# Mutating a helical minibinder against a Clostridium DUF2442 protein

The target is a DUF2442 domain-containing protein from Clostridium, and the sequence here may cover just one domain of it. The site is a patch of β-strands and neighboring loops, which the 84-residue minibinder meets with its first two helices.

Target sequence: MRKLKIVSVECAVVEENYMLLIYFTDGEVKRFDMKPYLKYGLFKELKSKEKFDKVYVDAMDEIVWQNGSGIGADTLYIKGEKDDTIKSIIRTNG

Starting binder: SKELEQASAQAFAAIRYMKRVAKDPETRKRVAALKKRHREDLQKVKNDKQRKEVLKTIAEIQKLAAIVRKEHEAREAAKGGGNN

Predicted structure:
Amino acid sequence: MRKLKIVSVECAVVEENYMLLIYFTDGEVKRFDMKPYLKYGLFKELKSKEKFDKVYVDAMDEIVWQNGSGIGADTLYIKGEKDDTIKSIIRTNG
Amino acid sequence: SKELEQASAQAFAAIRYMKRVAKDPETRKRVAALKKRHREDLQKVKNDKQRKEVLKTIAEIQKLAAIVRKEHEAREAAKGGGNN
């Protein structure tokens, strides 16, 4: 039973198409797709690009928006996608 | 961009190291300011000028980290020498 390693968010950078580039405390960098979440609760307001772009990292090192919505570091880490997945596949095919 | 992401992540790691080991209050204040600036720089990157600003901040972070690491290692060596 692993409660898993403790990771927090160092930084969240807004990219196009409701993508977030997330820097984690363990050195990982992942992209998180917000589109599936935009149909739920307070996240619906984030369809406004103006509101979406105002994401920040709070005192608990999680990402939040001005309307009080947020996503925990564990969700971002588990559901986020690593940048180098395609490079790894290419090298194993060599 | 991938190289910038990797360098940016390494800069955050250097910041975390310095927060853990730096003793000097002015150094700790500078580390906090550099962390805030690094986050802000990354949020703003849209062009080459802004990418250069990120790299400049990364260089400042790494330069401070080298100083802090050298001081920390000297302190730890003094403890190890006295712990024989």

All structures and binding changes here are computational predictions, not measurements. Each variant is built on and compared with the baseline, meaning the best design so far. Mutations always refer to the binder.

## A9I + R16Q + Q43K

In predicted binding, A9I + R16Q + Q43K is a large step backward from the starting design. Originally, Ala9 rests against target Tyr23, Arg16 lies against target Thr25, and Gln43 hydrogen-bonds to the backbone of target Ala12. The variant has no reliable docked arrangement, so crowding by isoleucine is only a guess.

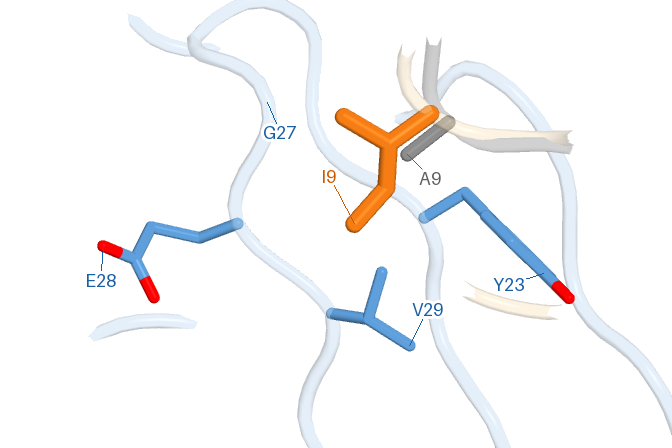
A9I overlaid on the earlier pose near target Tyr23, Gly27 and Val29, with the old side chain gray, the new one orange and target residues blue. These views use one predicted model apiece and draw its polar contacts as dashes; the discussion ignores those that don't recur across predictions.

## K2V + E5T + R20E

The predicted effect of K2V + E5T + R20E is favorable. The pose shifts, and Val2 meets target Thr85 and Ile86, where lysine had no steady partner. Thr5 gives up glutamate's salt bridge to target Arg31 and contact with Leu21, but keeps Val29 and gains Tyr23 and Ile86. It also removes a negative charge near target Glu15 and Asp83, which plausibly helps. Position 20 has no steady contact either way. All three mutations enter the baseline.

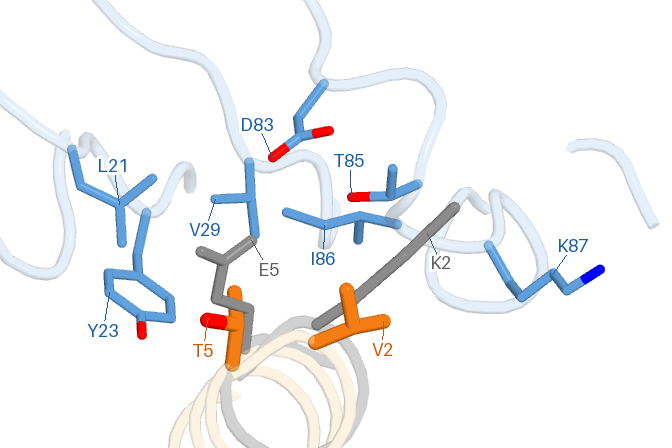
E5T and K2V near target Tyr23, Val29, Thr85 and Ile86.

## F12P + R39Q

F12P + R39Q produces much weaker predicted binding. In the baseline, Phe12 covers target Glu10, Cys11 and Tyr23, while Arg39 hydrogen-bonds to the target's Glu10 backbone and lies along Cys11 and Val57. No dependable pose emerges. Proline may disrupt helix 1, and glutamine may lack arginine's reach.

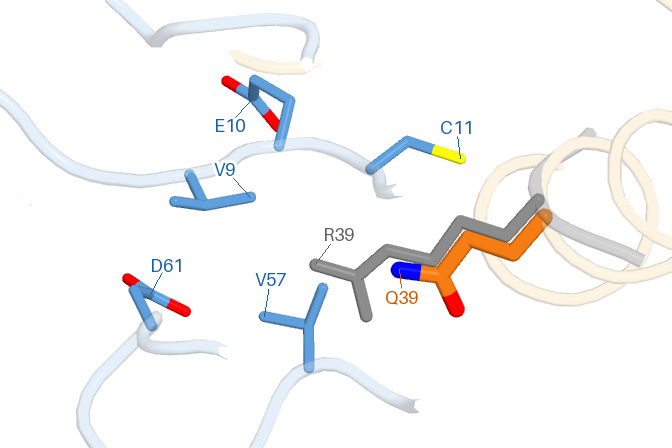
R39Q overlaid on the earlier pose near target Glu10, Cys11 and Val57.

## T5A + R16N + R39E

With T5A + R16N + R39E, modelled binding deteriorates sharply, and the binder cannot be placed with confidence. Alanine offers less packing surface than Thr5, and asparagine cannot replace the salt bridge Arg16 now makes with target Glu10. Glu39 would also bring a like charge toward that acid.

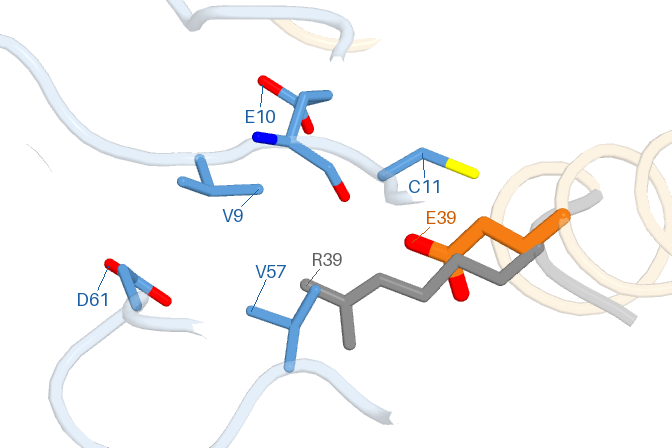
R39E near target Glu10, Val57 and Asp61.

## V2L + R39L

The V2L + R39L variant shows greatly reduced predicted binding. In a shifted pose, Leu2 keeps target Thr85 but trades Ile86 for Asp84, a poor match for a hydrocarbon side chain. Leu39 retains only target Cys11, losing Val57 and the Glu10 backbone hydrogen bond, which its side chain cannot donate.

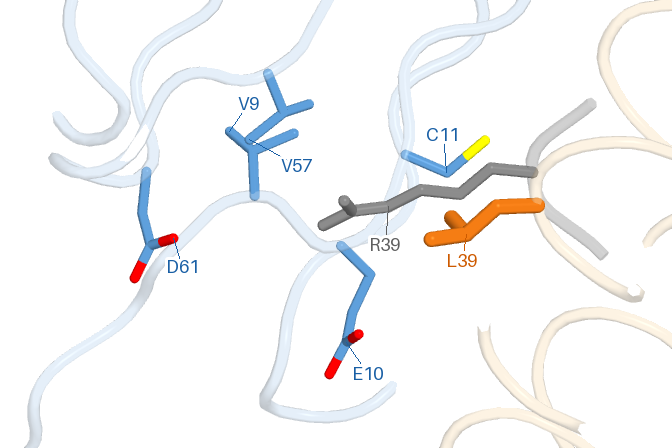
R39L near target Glu10, Cys11 and Val57.

## R16K + L42I + Q43G

R16K + L42I + Q43G gives a far looser binder in the model. Lys16 keeps the charge but loses the salt bridge to target Glu10 and only grazes Thr25. Gly43 just brushes target Val13, dropping glutamine's hydrogen bonds to the Ala12 and Val55 backbones. Ile42 adds target Val13 to leucine's Cys11 and Tyr23 contacts, and Ala9 gains target Ile89, but the polar losses seem to matter more.

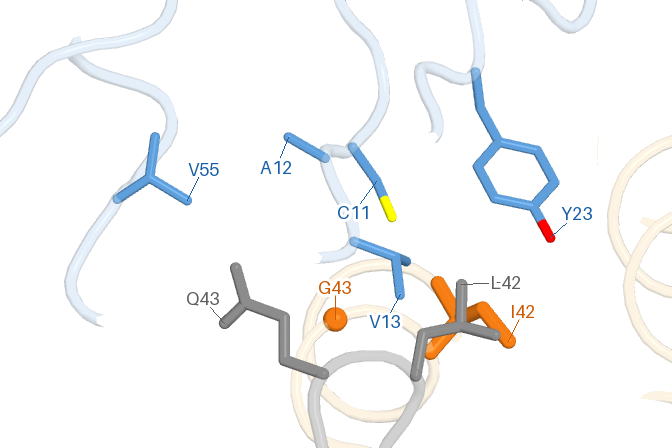
L42I and Q43G near target Cys11, Ala12, Val13 and Val55.

## S1D + S8A

In predicted binding, S1D + S8A is an improvement over the baseline. Position 1 has no steady partner before or after, and position 8 stays against target Tyr23, so the contacts don't explain the gain. Alanine may suit the aromatic ring and the helix better, while aspartate may stabilize the helix's start. Both carry forward.

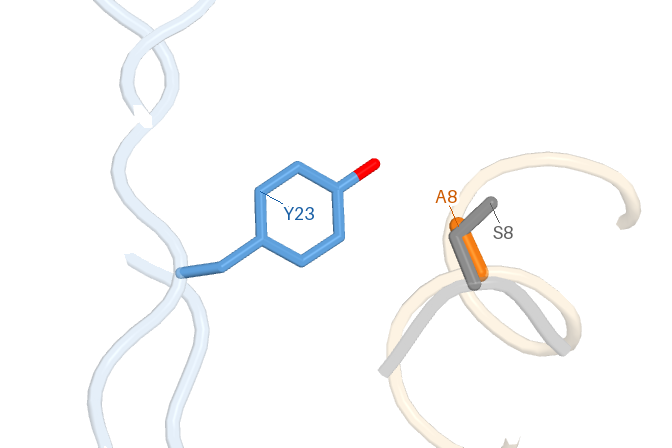
S8A beside target Tyr23.

## V2H + Q6Y + F12H

The computed effect of V2H + Q6Y + F12H is strongly unfavorable, and no trustworthy pose results. Histidines replace the nonpolar Val2 and Phe12, while a bulky tyrosine replaces Gln6, which only skims target Thr85, Ile86 and Lys87. Lost hydrophobic packing or added bulk could be responsible.

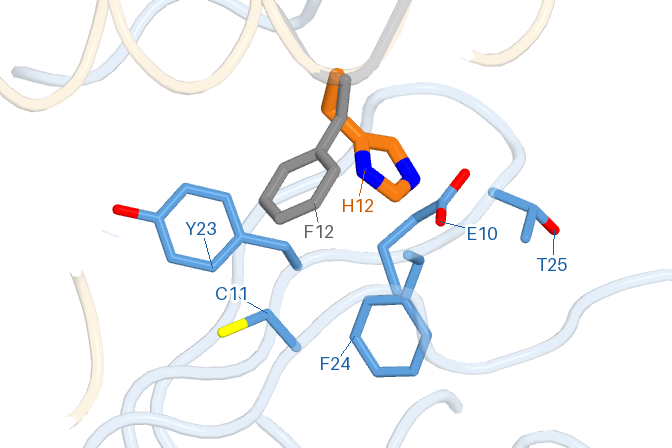
F12H overlaid on the earlier pose near target Glu10, Cys11 and Tyr23.

## V2L + R16F + E20Q

V2L + R16F + E20Q is expected to bind much more weakly. Phe16 still lies against target Thr25, but loses arginine's hydrogen bond to that residue's backbone and its salt bridge to Glu10. Leu2 keeps target Thr85 and again misses Ile86, while Gln20 has no steady partner. A ring seems a poor substitute for arginine's polar tip.

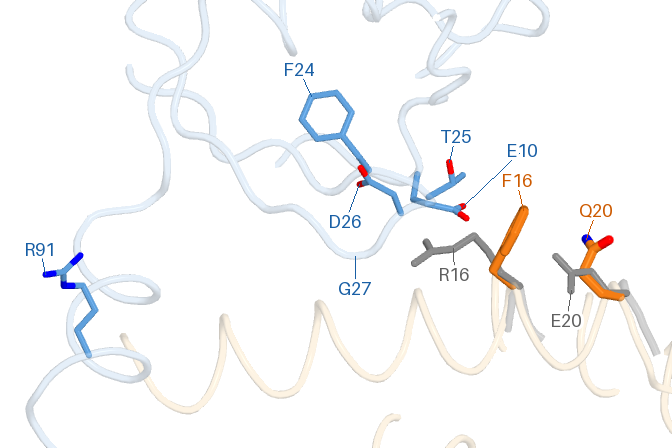
R16F and E20Q near target Glu10, Thr25 and Arg91.

## Q6R + F12V

With Q6R + F12V, predicted binding falls steeply. Val12 touches target Glu10 and Thr25 but loses Cys11 and Tyr23, probably because it is too short to span them. Arg6 loses glutamine's light contacts. Elsewhere, Lys35 settles against target Glu10, while Arg16 loses its packing and hydrogen bond with target Thr25.

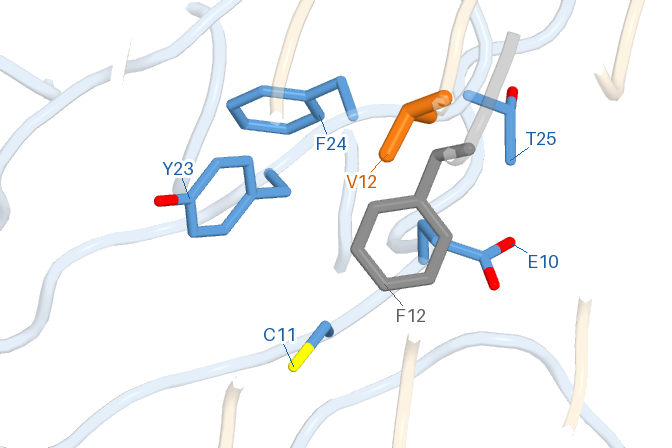
F12V near target Glu10, Cys11, Tyr23 and Thr25.

## T5I + Q6A

The T5I + Q6A variant shows essentially unchanged predicted binding. Ile5 keeps threonine's contacts and adds target Leu21. Ala6 exchanges glutamine's glancing loop contacts for target Ile89, which Val2 now reaches too. The extra nonpolar contact brings no net gain, and neither mutation is kept.

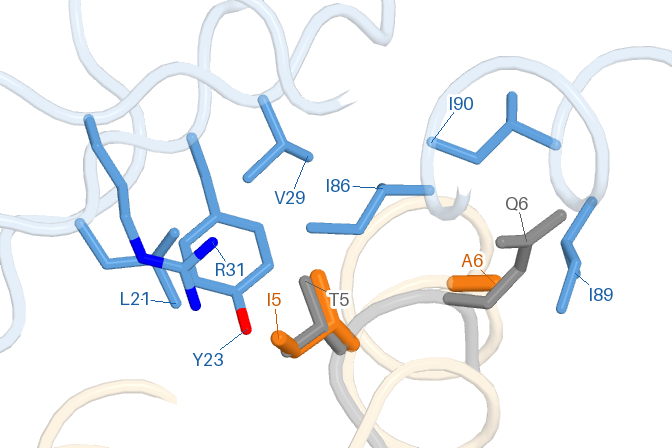
T5I and Q6A near target Leu21, Tyr23, Val29 and Ile89.

## V2N + T5Y

V2N + T5Y makes a much looser binder in the model. Asn2 loses valine's hold on target Thr85 and Ile86. Tyr5 reaches target Leu21 and hydrogen-bonds to Arg31, but leaves Tyr23, Val29 and Ile86, suggesting the ring is too large for threonine's spot.

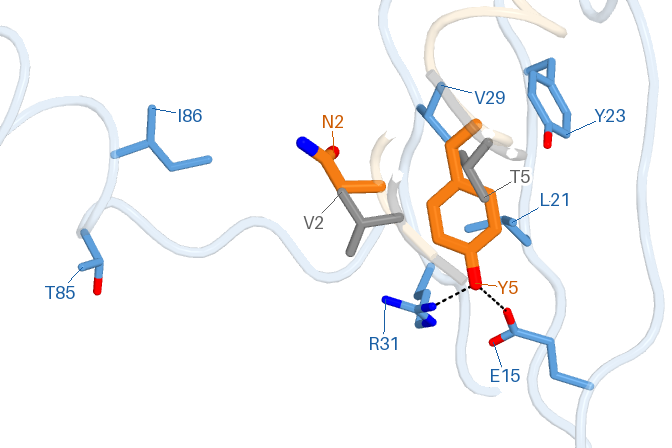
T5Y and V2N near target Leu21, Arg31, Thr85 and Ile86.

## T5L + Q6E

In predicted binding, T5L + Q6E is a major step backward. Leu5 gains target Leu21 and keeps Ile86, but loses Tyr23 and Val29. Glu6 remains peripheral, brushing target Thr85, Ile86 and Ile89. Leucine's shape may fit poorly, though the added charge could also cost something.

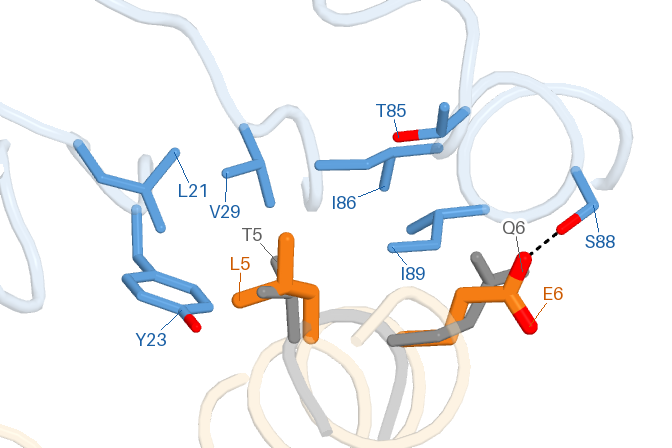
T5L and Q6E near target Leu21, Tyr23, Val29 and Ile86.

## Q6V + A8M

The predicted effect of Q6V + A8M is very unfavorable, with no convincing pose. Ala8 sits directly against target Tyr23, so methionine may not have room. Valine also replaces the lightly engaged Gln6 with a less helix-friendly residue.

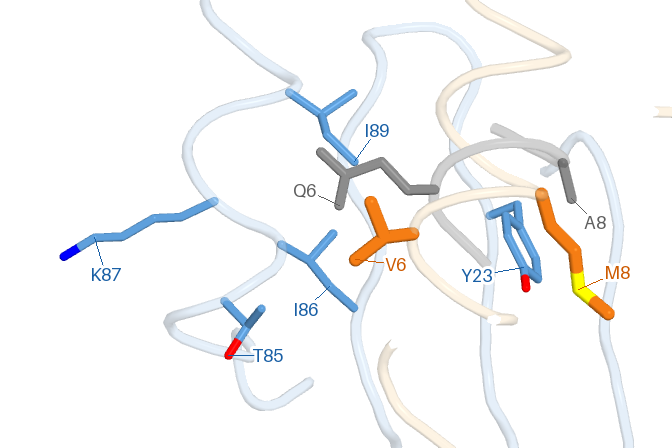
Q6V and A8M near target Tyr23, Thr85 and Ile86.

## T5I + A59P

T5I + A59P produces tighter predicted binding. Ile5 again adds target Leu21 to Tyr23, Val29 and Ile86, keeping threonine's β-branched shape with more nonpolar surface. Position 59, in helix 3, has no steady target contact as either residue. Since T5I + Q6A was neutral, either Q6A masked a benefit or Pro59 helps indirectly. Both mutations join the baseline.

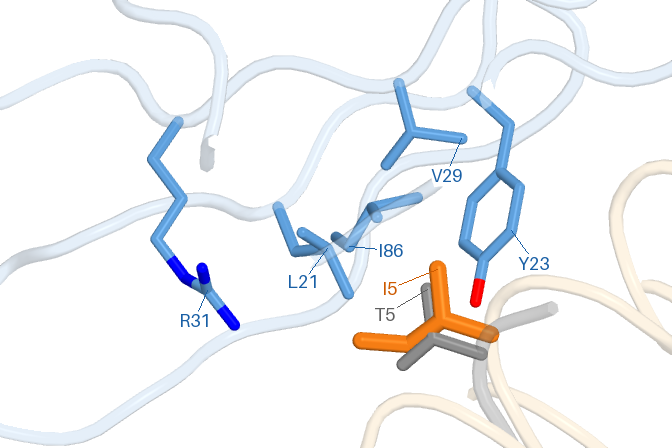
T5I among target Leu21, Tyr23, Val29 and Ile86.

## A8S + R39L + A65N

With A8S + R39L + A65N, modelled binding deteriorates badly. Ser8 still touches target Tyr23, and position 65 stays off the interface. Leu39 again keeps target Cys11 but loses Val57 and the Glu10 backbone hydrogen bond, making it the likeliest cause.

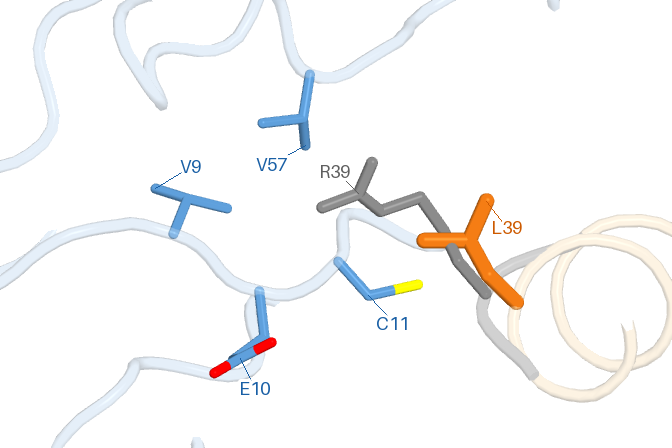
R39L near target Glu10, Cys11 and Val57.

## I5L + R16S

The I5L + R16S variant shows sharply reduced predicted binding. Leu5 keeps target Leu21, Tyr23 and Ile86 but again misses Val29. Ser16 stays against target Thr25 and loses the Glu10 salt bridge. Either loss could contribute.

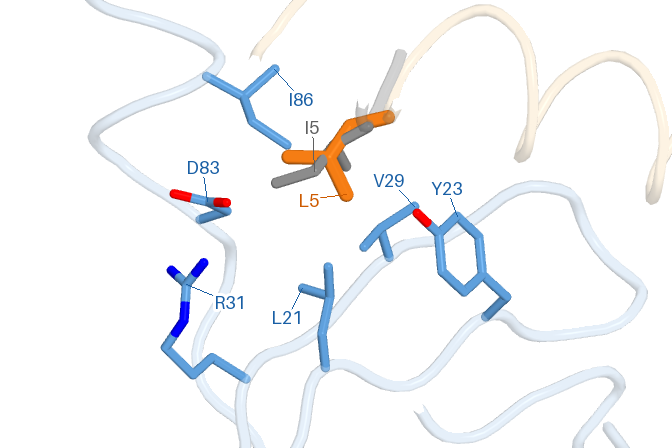
I5L near target Leu21, Tyr23, Val29 and Ile86.

## V2K + A8S + A66G

V2K + A8S + A66G is predicted to be a looser binder than the baseline. Lys2 touches target Thr85, as valine does in this baseline, and Ser8 remains against target Tyr23, but binder Gln10 loses target Ile89. More polar surface at these contacts may hurt, and Gly66, away from the target, may loosen helix 3.

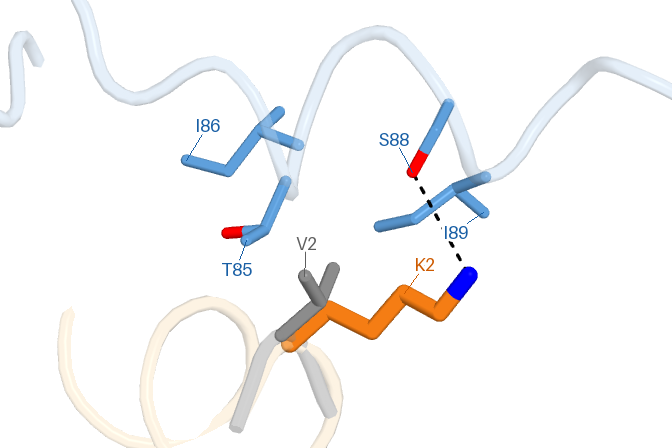
V2K near target Thr85, Ile86 and Ile89.

## A9V + K35L

In predicted binding, A9V + K35L is a step backward. Val9 adds target Gly27 to alanine's Tyr23 and Ile89 contacts. Binder Gln6 gains target Ile89 as Gln10 loses it, and Gln43 gains a hydrogen bond to the target's Val55 backbone. Leu35, however, has no steady partner, and losing lysine's salt bridge to target Glu10 may outweigh those gains.

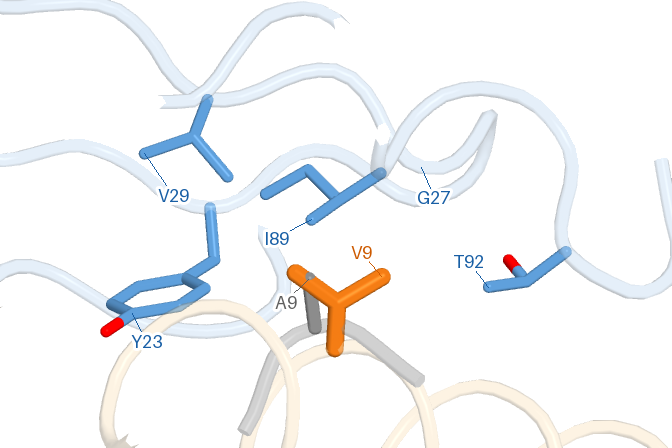
A9V near target Tyr23, Gly27 and Ile89.

## What this target wants

The best design is the baseline left by T5I + A59P. It differs from the start by S1D + K2V + E5I + S8A + R20E + A59P and is predicted to bind far better, with a confidently modelled interface.

Final binder: DVELIQAAAQAFAAIRYMKEVAKDPETRKRVAALKKRHREDLQKVKNDKQRKEVLKTIPEIQKLAAIVRKEHEAREAAKGGGNN

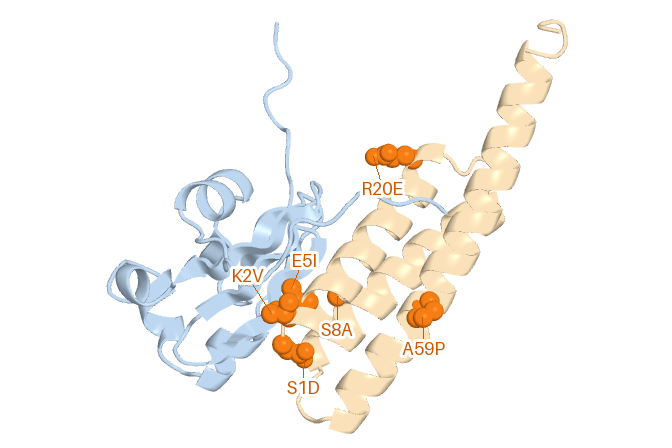
The final complex, with the target pale blue, the binder pale orange and side chains that differ from the start as orange spheres.

No mutation was tested alone, so individual preferences are inferences. The predictions favor nonpolar packing around target Tyr23. That means β-branched Ile5 among target Leu21, Tyr23, Val29 and Ile86, small alanines at binder positions 8 and 9, and Phe12 and Leu42 across target Cys11 and Tyr23. At the edge, binder Val2 meets target Thr85, and binder Gln10 meets target Ile89.

They also favor long, positively charged side chains around target Glu10, with Arg16 and Lys35 forming salt bridges and Arg39 hydrogen-bonding to its backbone. Binder Gln43 supplies another hydrogen bond, to the backbone of target Ala12.

The predictions argue against leucine or tyrosine at binder position 5, extra bulk at 8 or 9, and replacing Val2 or Phe12. Above all, they discourage giving up Arg16 or Arg39, since every variant that does so has much weaker predicted binding.